Scientist: The surface our nanobody covers is a patch of strands and loops on the phage head closure protein from Erysipelothrix.

The target sequence is: MNIPKSKSSTSIPSYTSGKIELYEENQTRGDYPLDYLKPLFVAIWYNEISIGDKLKFEFETRSNHEVRKIRIQQIPNIDSRYVVKLEEVYYRIFNIFHGYDKNGFAISDITLTYYPNPILEV

The starting nanobody is: EVQLVESGGGLVQPGGSLRLSCAASGRTSSLNIRAWFRQAPGQEREFVAGIFWTLGYTLYADSVRGRFTNSRDNSKNTLYLQMNSLRAEDTAVYYCAAGRASVLDSSDVRRVEYYWGQGTLVTVSS

In silico complex, binder last:
């Protein structure tokens, strides 16, 4: 894995759109288990990035909610088990790509779709 | 009431290795970061290595990067620090710490209010 050598003049990525919070989806015990969200108690800075018009249209028509795509620092252990809270709305991870930006810094790009009716662990 | 108990310190020659352990107990479910700090005589306590617990995301001070490895055993609620290629300047009391960082960012780890262990002495000497 090639990472550019750091210099005083090398731009470190900054993520300025805001913060996300991660939750782990779990189930209650019993005959009719319910999904609930357990917080990881960590926030991650992100940048919002563009989604192609066709994909955006398809998801937003079906869900009546905006589909979103974000970029964060690369965290290889993040996968579709996690739920993302973004601007007080909960999202399921539809897709995640772990790669590198134009300067060679590791990033994760995450496509988010609406998560309805979250039940939170208190 | 969180309790942290370090072990594994001792005397080792330069170039040697040690593995430190930190067993945690009490209400740790809301604490998202565990870390190692160290304090040499006459110096301020300094950050060594940290791990965001659930995600397994690790951070290292520049002075130890490539030589020290943080890891965890979630089932034992235990943090480990594998220290390789030890140098005389690594001599210090090593403290385990647990806390809640607001953001997954290396600049934030020094601002966390930590629960602290009692420390374990590591001496690197010929």
């Amino acid at each position: 894995m090639n990472i550019p050598k750091s210099k005083s003049s090398t731009s470190i990525p900054s993520y300025t759109s805001g913060k996300i919070e991660l939750y782990e989806e779990n189930q209650t015990r019993g005959d009719y288990p319910l999904d609930y969200l357990k917080p990881l108690f960590v926030a991650i800075w992100y940048n919002e990035i563009s989604i192609g018009d066709k994909l955006k249209f398809e998801f937003e028509t079906r869900s009546n909610h905006e589909v979103r795509k974000i970029r964060i620092q690369q965290i290889p252990n993040i996968d579709s088990r996690y739920v993302v809270k973004l601007e007080e709305v909960y999202y399921r991870i539809f897709n995640i790509f772990h790669g590198y930006d134009k300067n060679g810094f590791a990033i994760s790009d995450i496509t988010l779709t609406y998560y309805p009716n979250p039940i939170l662990e208190v | 009431e969180v309790q942290l108990v370090e072990s594994g310190g001792g005397l080792v020659q330069p170039g040697g290795s040690l593995r430190l352990s930190c067993a945690a107990s009490g209400r740790t479910s809301s604490l998202n970061i565990r870390a190692w700090f160290r304090q040499a005589p006459g110096q301020e306590r300094e950050f060594v290595a940290g791990i965001f617990w659930t995600l397994g995301y690790t951070l290292y001070a520049d002075s130890v990067r490539g030589r020290f490895t943080n890891s965890r055993d979630n089932s034992k609620n235990t943090l480990y620090l594998q220290m390789n290629s030890l140098r005389a300047e690594d001599t210090a009391v090593y403290y385990c710490a647990a806390g809640r960082a607001s953001v997954l960012d290396s600049s934030d780890v020094r601002r966390v209010e930590y629960y602290w262990g009692q420390g374990t002495l590591v001496t690197v000497s010929s």

How do they meet?

Colleague: Every structure and outcome here is computed, so effects on binding are plausible estimates rather than measurements. Numbering is sequential along each chain, not an antibody scheme. The binder's CDR3 pairs its backbone with target Ala43, CDR1 lies against target Phe41, and CDR2 covers the region around target Leu40, Val42 and Ile75.

Scientist: What does S102N/L104F do in CDR3?

Colleague: That design is far inferior by the score. Binder Ser102 and Leu104 both form backbone hydrogen bonds with target Ala43, and the variant has no reliable pose. A bulky ring may disturb that pairing, but the substitutions aren't separated.

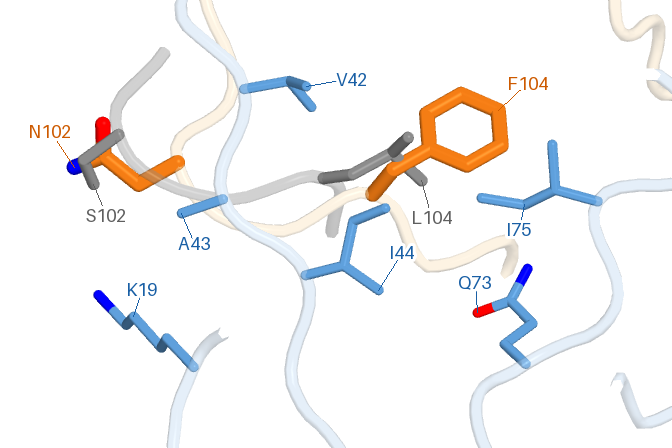
S102N/L104F near target Val42, Ala43 and Ile44, with old side chains gray, new ones orange and target residues blue. These views use one predicted model apiece and draw its polar contacts as dashes; some don't hold up in repeat predictions, and the text doesn't count them.

Scientist: And S29T/G56S?

Colleague: It scores about level with the start, which we keep. Binder position 29 in CDR1 only grazes target Phe41, and 56 in CDR2 only grazes target Asn77, before and after.

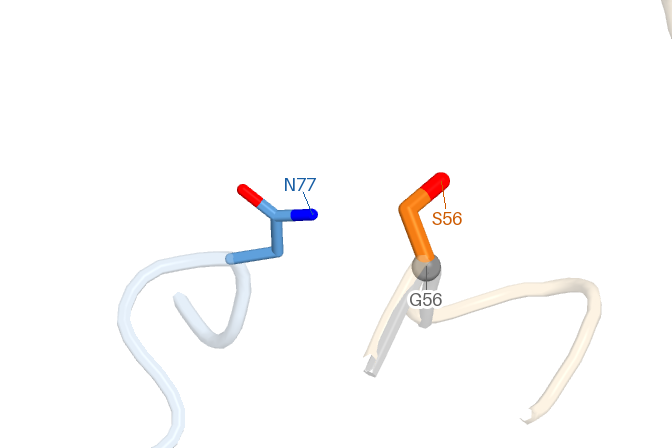
G56S beside target Asn77.

Scientist: What about V103G?

Colleague: By the score, it is inferior. Binder Val103 rests on target Ala43 and Trp45, and with glycine the placement becomes uncertain. Losing the side chain probably removes hydrophobic packing and loosens CDR3.

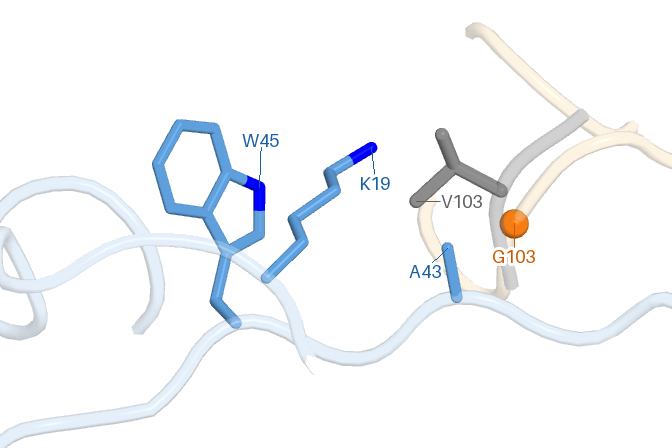
V103G beside target Lys19, Ala43 and Trp45.

Scientist: How does S102R/V103D fare?

Colleague: It is far inferior to the start. No dependable pose replaces the backbone bond from binder Ser102 and the packing from Val103. Aspartate's charge plausibly suits target Ala43 and Trp45 poorly, though the arginine may contribute.

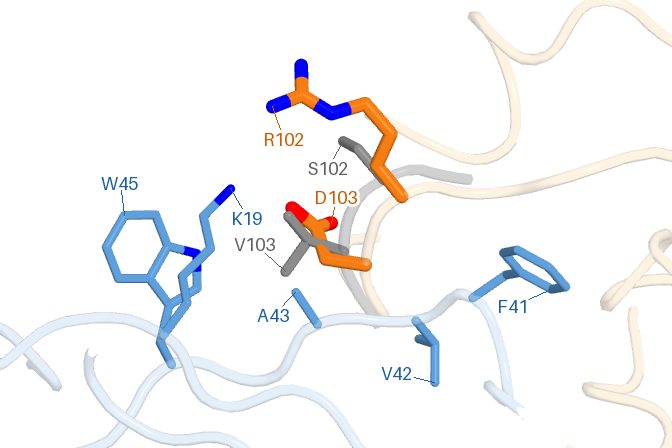
S102R/V103D near target Lys19, Ala43 and Trp45.

Scientist: Take S30R/F52I/R100G, one substitution in each CDR.

Colleague: The result is inferior by the score. Binder Ser30 and Arg100 originally touch target Phe41, while binder Phe52 meets target Val42. The variant can't be placed confidently, and no single substitution can be blamed.

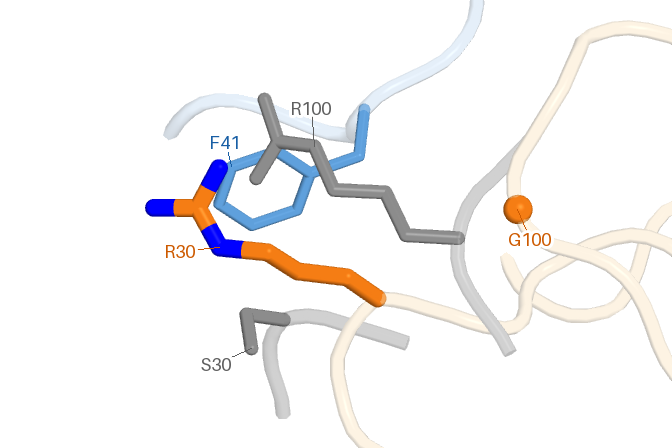
S30R and R100G around target Phe41.

Scientist: What happens with L104P?

Colleague: This one is far inferior, with no trustworthy pose. Binder Leu104 bonds to target Ala43 through its backbone. Proline lacks an amide hydrogen and restricts backbone shape, so it probably breaks that pairing.

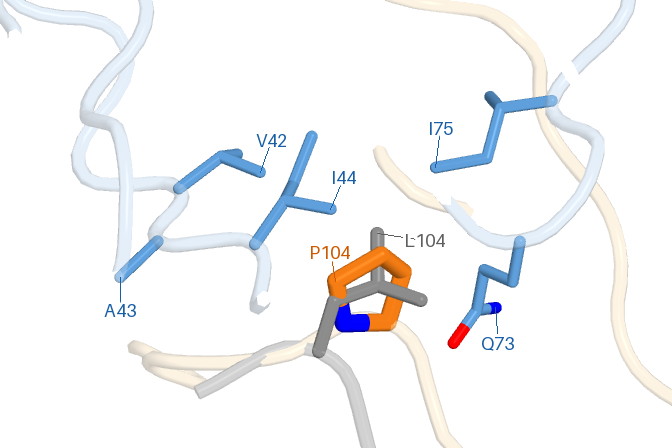
L104P near target Val42, Ala43 and Ile44.

Scientist: And next door, D105Q?

Colleague: The score is essentially unchanged, so it isn't kept. Binder Asp105 hardly reaches target Trp45, whereas glutamine bonds to that residue's backbone and packs against target Ile44, Trp45 and Gln73. However, binder Phe52 loses target Val42, binder Leu55 loses target Leu40, and binder Ser102 loses its backbone bond. Gains and losses may cancel.

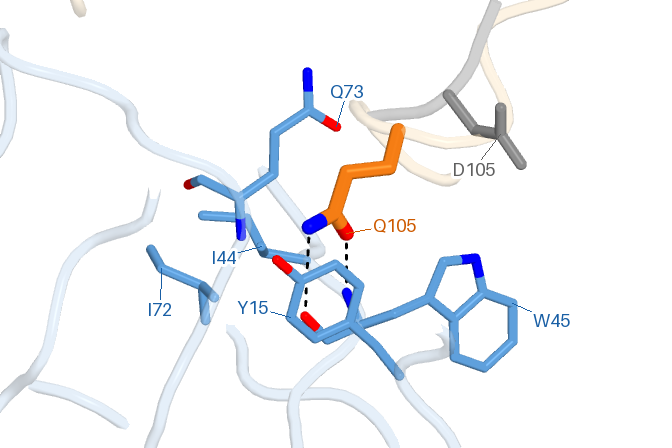
D105Q beside target Ile44, Trp45 and Gln73.

Scientist: What does N32W do in CDR1?

Colleague: It makes the design inferior by the score. Binder Asn32 lies against target Phe41 and hydrogen-bonds to its backbone. Tryptophan gives no settled pose, presumably because its large ring can't reproduce the small amide's fit.

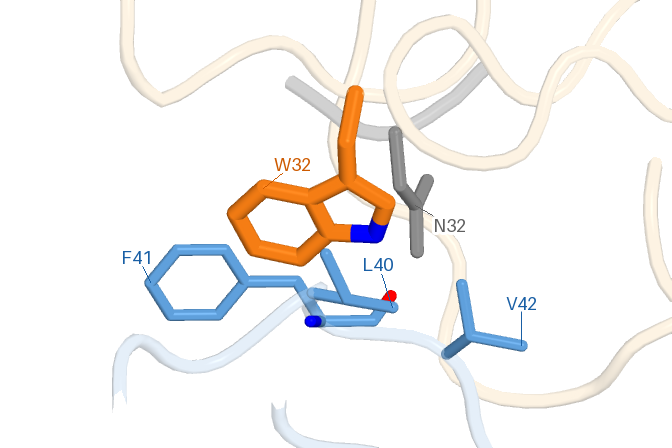
N32W beside target Leu40, Phe41 and Val42.

Scientist: How about S29Y/S30R/F52L?

Colleague: It roughly ties with the start, which stays. Binder Tyr29 now packs against target Phe41 and Arg30 keeps serine's contact there, but binder Arg100 lets go, and Leu52 lacks phenylalanine's hold on target Val42. Binder Thr54 gains a bond to the backbone of target Leu40, while binder Tyr57 trades its bond to target Gln73 for packing against Pro76 and Asn77. So S30R is tolerable, at least in this company.

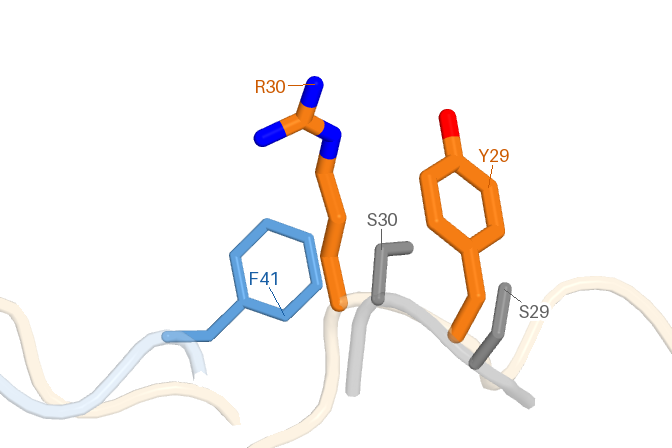
S29Y and S30R beside target Phe41.

Scientist: What comes of G56E?

Colleague: It is superior by the score and becomes the best design so far. Like the glycine, binder Glu56 only brushes target Asn77, so the contacts don't explain the gain.

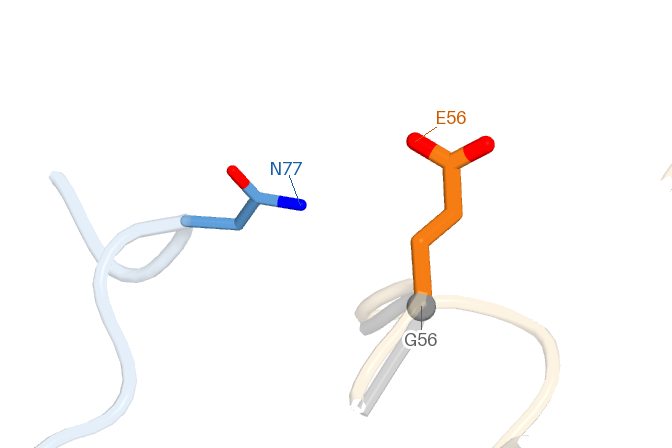
G56E beside target Asn77.

Scientist: With Glu56 carried forward, what does L55K/L104M do?

Colleague: That design is far inferior. Binder Leu55 nestles among target Leu22, Leu40, Ile75 and Tyr82, with a backbone bond to target Asn77, while binder Leu104 pairs with target Ala43. The variant has no reliable placement. Burying lysine's charge in a hydrophobic patch is a likely cost, though methionine's share is unknown.

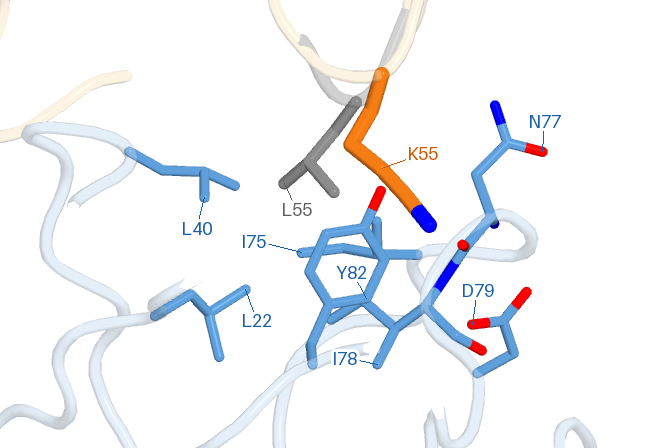
L55K laid onto the earlier design's pose, among target Leu22, Leu40, Ile75 and Tyr82.

Scientist: And L55F/R100Y?

Colleague: By the score it is far inferior, and its pose is unresolved. Phenylalanine keeps binder position 55 hydrophobic but may be too large for leucine's niche. Alternatively, replacing binder Arg100 may disturb the fit against target Phe41.

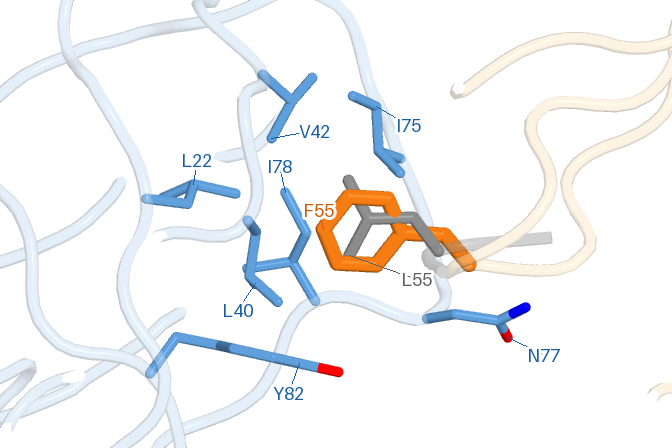
L55F among target Leu22, Leu40, Val42 and Tyr82.

Scientist: What about N32R/L104I?

Colleague: It is far inferior to the best design so far. The old residues bond to the backbone of target Phe41 and Ala43 respectively, and the new ones yield no convincing pose. Given N32W, I suspect the loss of binder Asn32, but this pair can't establish that.

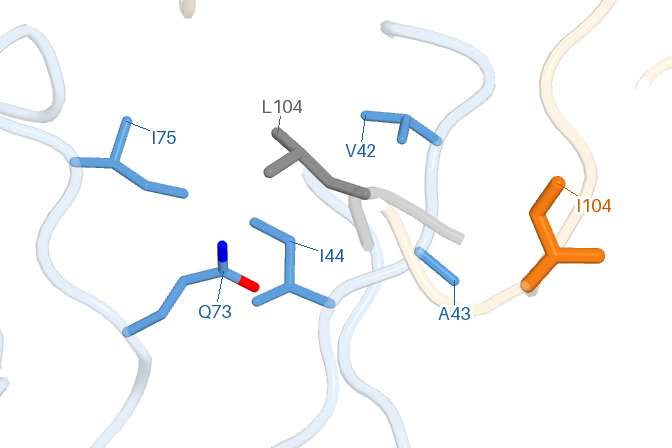
L104I laid onto the earlier design's pose, near target Val42, Ala43 and Ile44.

Scientist: How does T54L/S102D/L104I fare?

Colleague: It is superior by the score, and all three carry forward. Binder Leu54 keeps threonine's contact with target Leu40 and adds Phe41. Binder Asp102 exchanges serine's backbone bond for a salt bridge to target Lys19. Binder Ile104 retains the bond to target Ala43 and adds hydrophobic packing against Val42, Ile44 and Ile75.

Binder residues 55 to 57 also gain contacts with target Asn77, although Leu55 loses target Leu40 and Ile75, and Tyr57 its bond to target Gln73. No substitution earns sole credit, but isoleucine is evidently acceptable here, which adds to the suspicion of N32R.

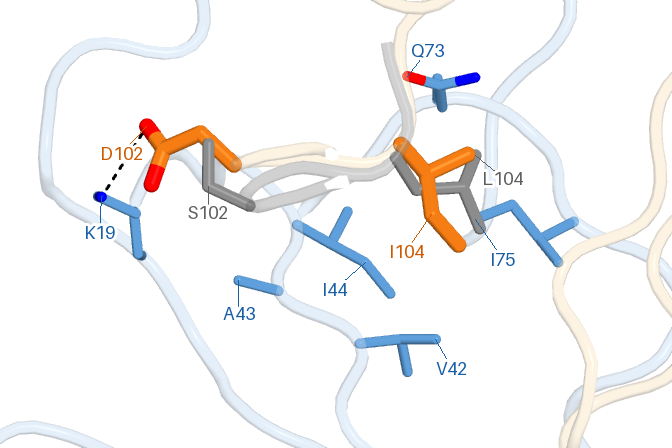
S102D and L104I near target Lys19, Val42, Ala43, Ile44 and Ile75.

Scientist: What does S106L/R110K do on that background?

Colleague: The design is superior by the score, so both stay. Neither CDR3 position touches the target steadily, before or after. Binder Leu55 gains contact with target Val42, which could reflect an indirect adjustment, but the cause is unclear.

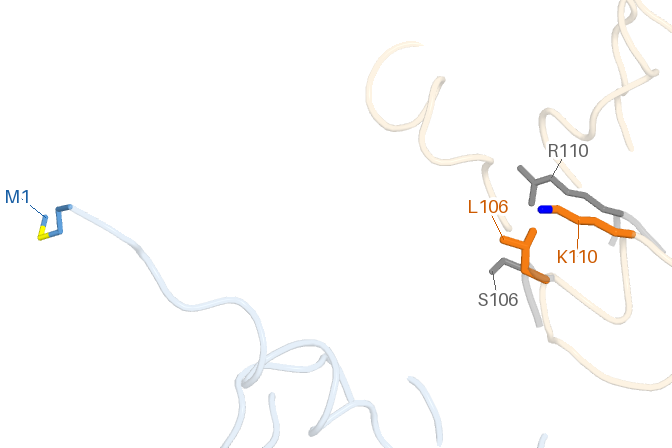
S106L/R110K with target Met1.

Scientist: And Y57L in CDR2?

Colleague: Far inferior by the score. Binder Tyr57 at this stage bonds to the backbone of target Gln74 and lies against Ile75 and Asn77. Leucine has neither the hydroxyl nor the flat ring, which may be why no firm pose emerges.

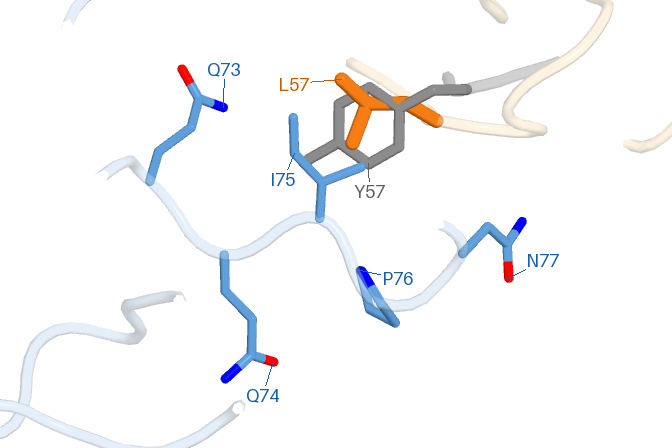
Y57L beside target Gln74, Ile75 and Asn77.

Scientist: What happens with F52Y/A101V/V112G?

Colleague: It scores about the same and isn't adopted. Binder Tyr52 meets target Val42 as phenylalanine does, and CDR3 positions 101 and 112 still make no lasting contact. Binder Asp102 swaps its salt bridge for a backbone bond to target Ala43. Target Phe41 gains binder Arg100 but loses Leu54, and binder Leu55 leaves target Val42. These exchanges seem to balance.

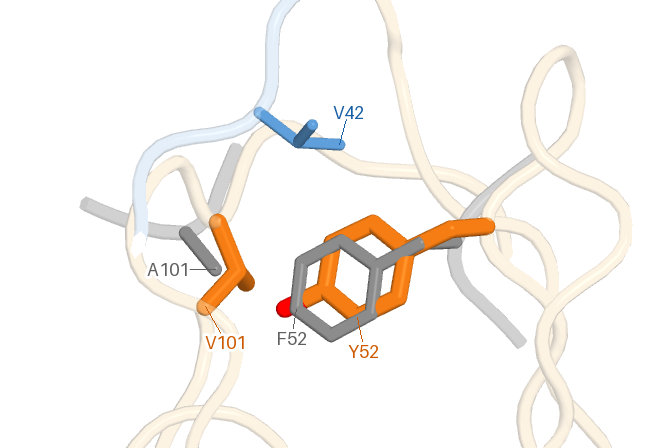
F52Y and A101V with target Val42.

Scientist: Which design is best overall?

Colleague: The one carrying T54L/G56E/S102D/L104I/S106L/R110K. It is far superior to the start by the score, and its interface is predicted with confidence.

Its sequence is: EVQLVESGGGLVQPGGSLRLSCAASGRTSSLNIRAWFRQAPGQEREFVAGIFWLLEYTLYADSVRGRFTNSRDNSKNTLYLQMNSLRAEDTAVYYCAAGRADVIDLSDVKRVEYYWGQGTLVTVSS

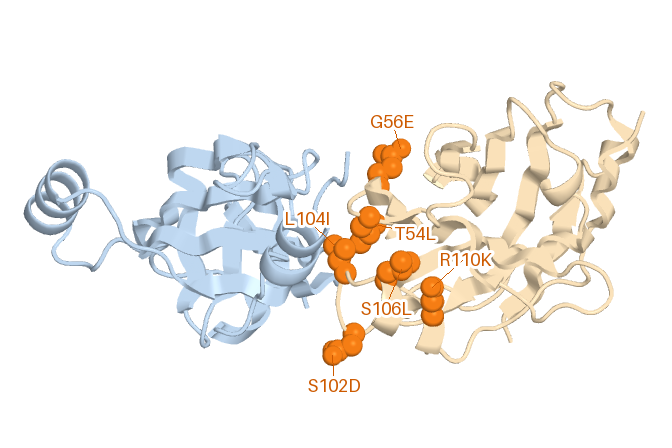
The whole final complex, with the target pale blue, the binder pale orange and side chains that differ from the start as orange spheres.

Scientist: So what does this target want from a binder?

Colleague: The predictions favor hydrophobic packing held in register by hydrogen bonds to the target's backbone. In CDR3, that means valine at 103 against target Ala43 and Trp45, and an aliphatic residue such as isoleucine at 104, paired with target Ala43. Aspartate at 102 can reach target Lys19, though its benefit isn't isolated.

In CDR2, they favor leucines at 54 and 55 on the hydrophobic patch, glutamate at 56, and tyrosine at 57 along target Gln74 to Asn77. An aromatic ring at 52 covers target Val42 but seems negotiable. In CDR1, they favor the small amide of Asn32 at target Phe41. Binder Leu106 and Lys110 are favored as a pair, without steady contact.

They argue against proline at binder position 104, glycine at 103, tryptophan at 32 and leucine at 57. Less certainly, since these come only in combinations, they discourage charge at 32, 55 or 103 and aromatic bulk at 55 or 104.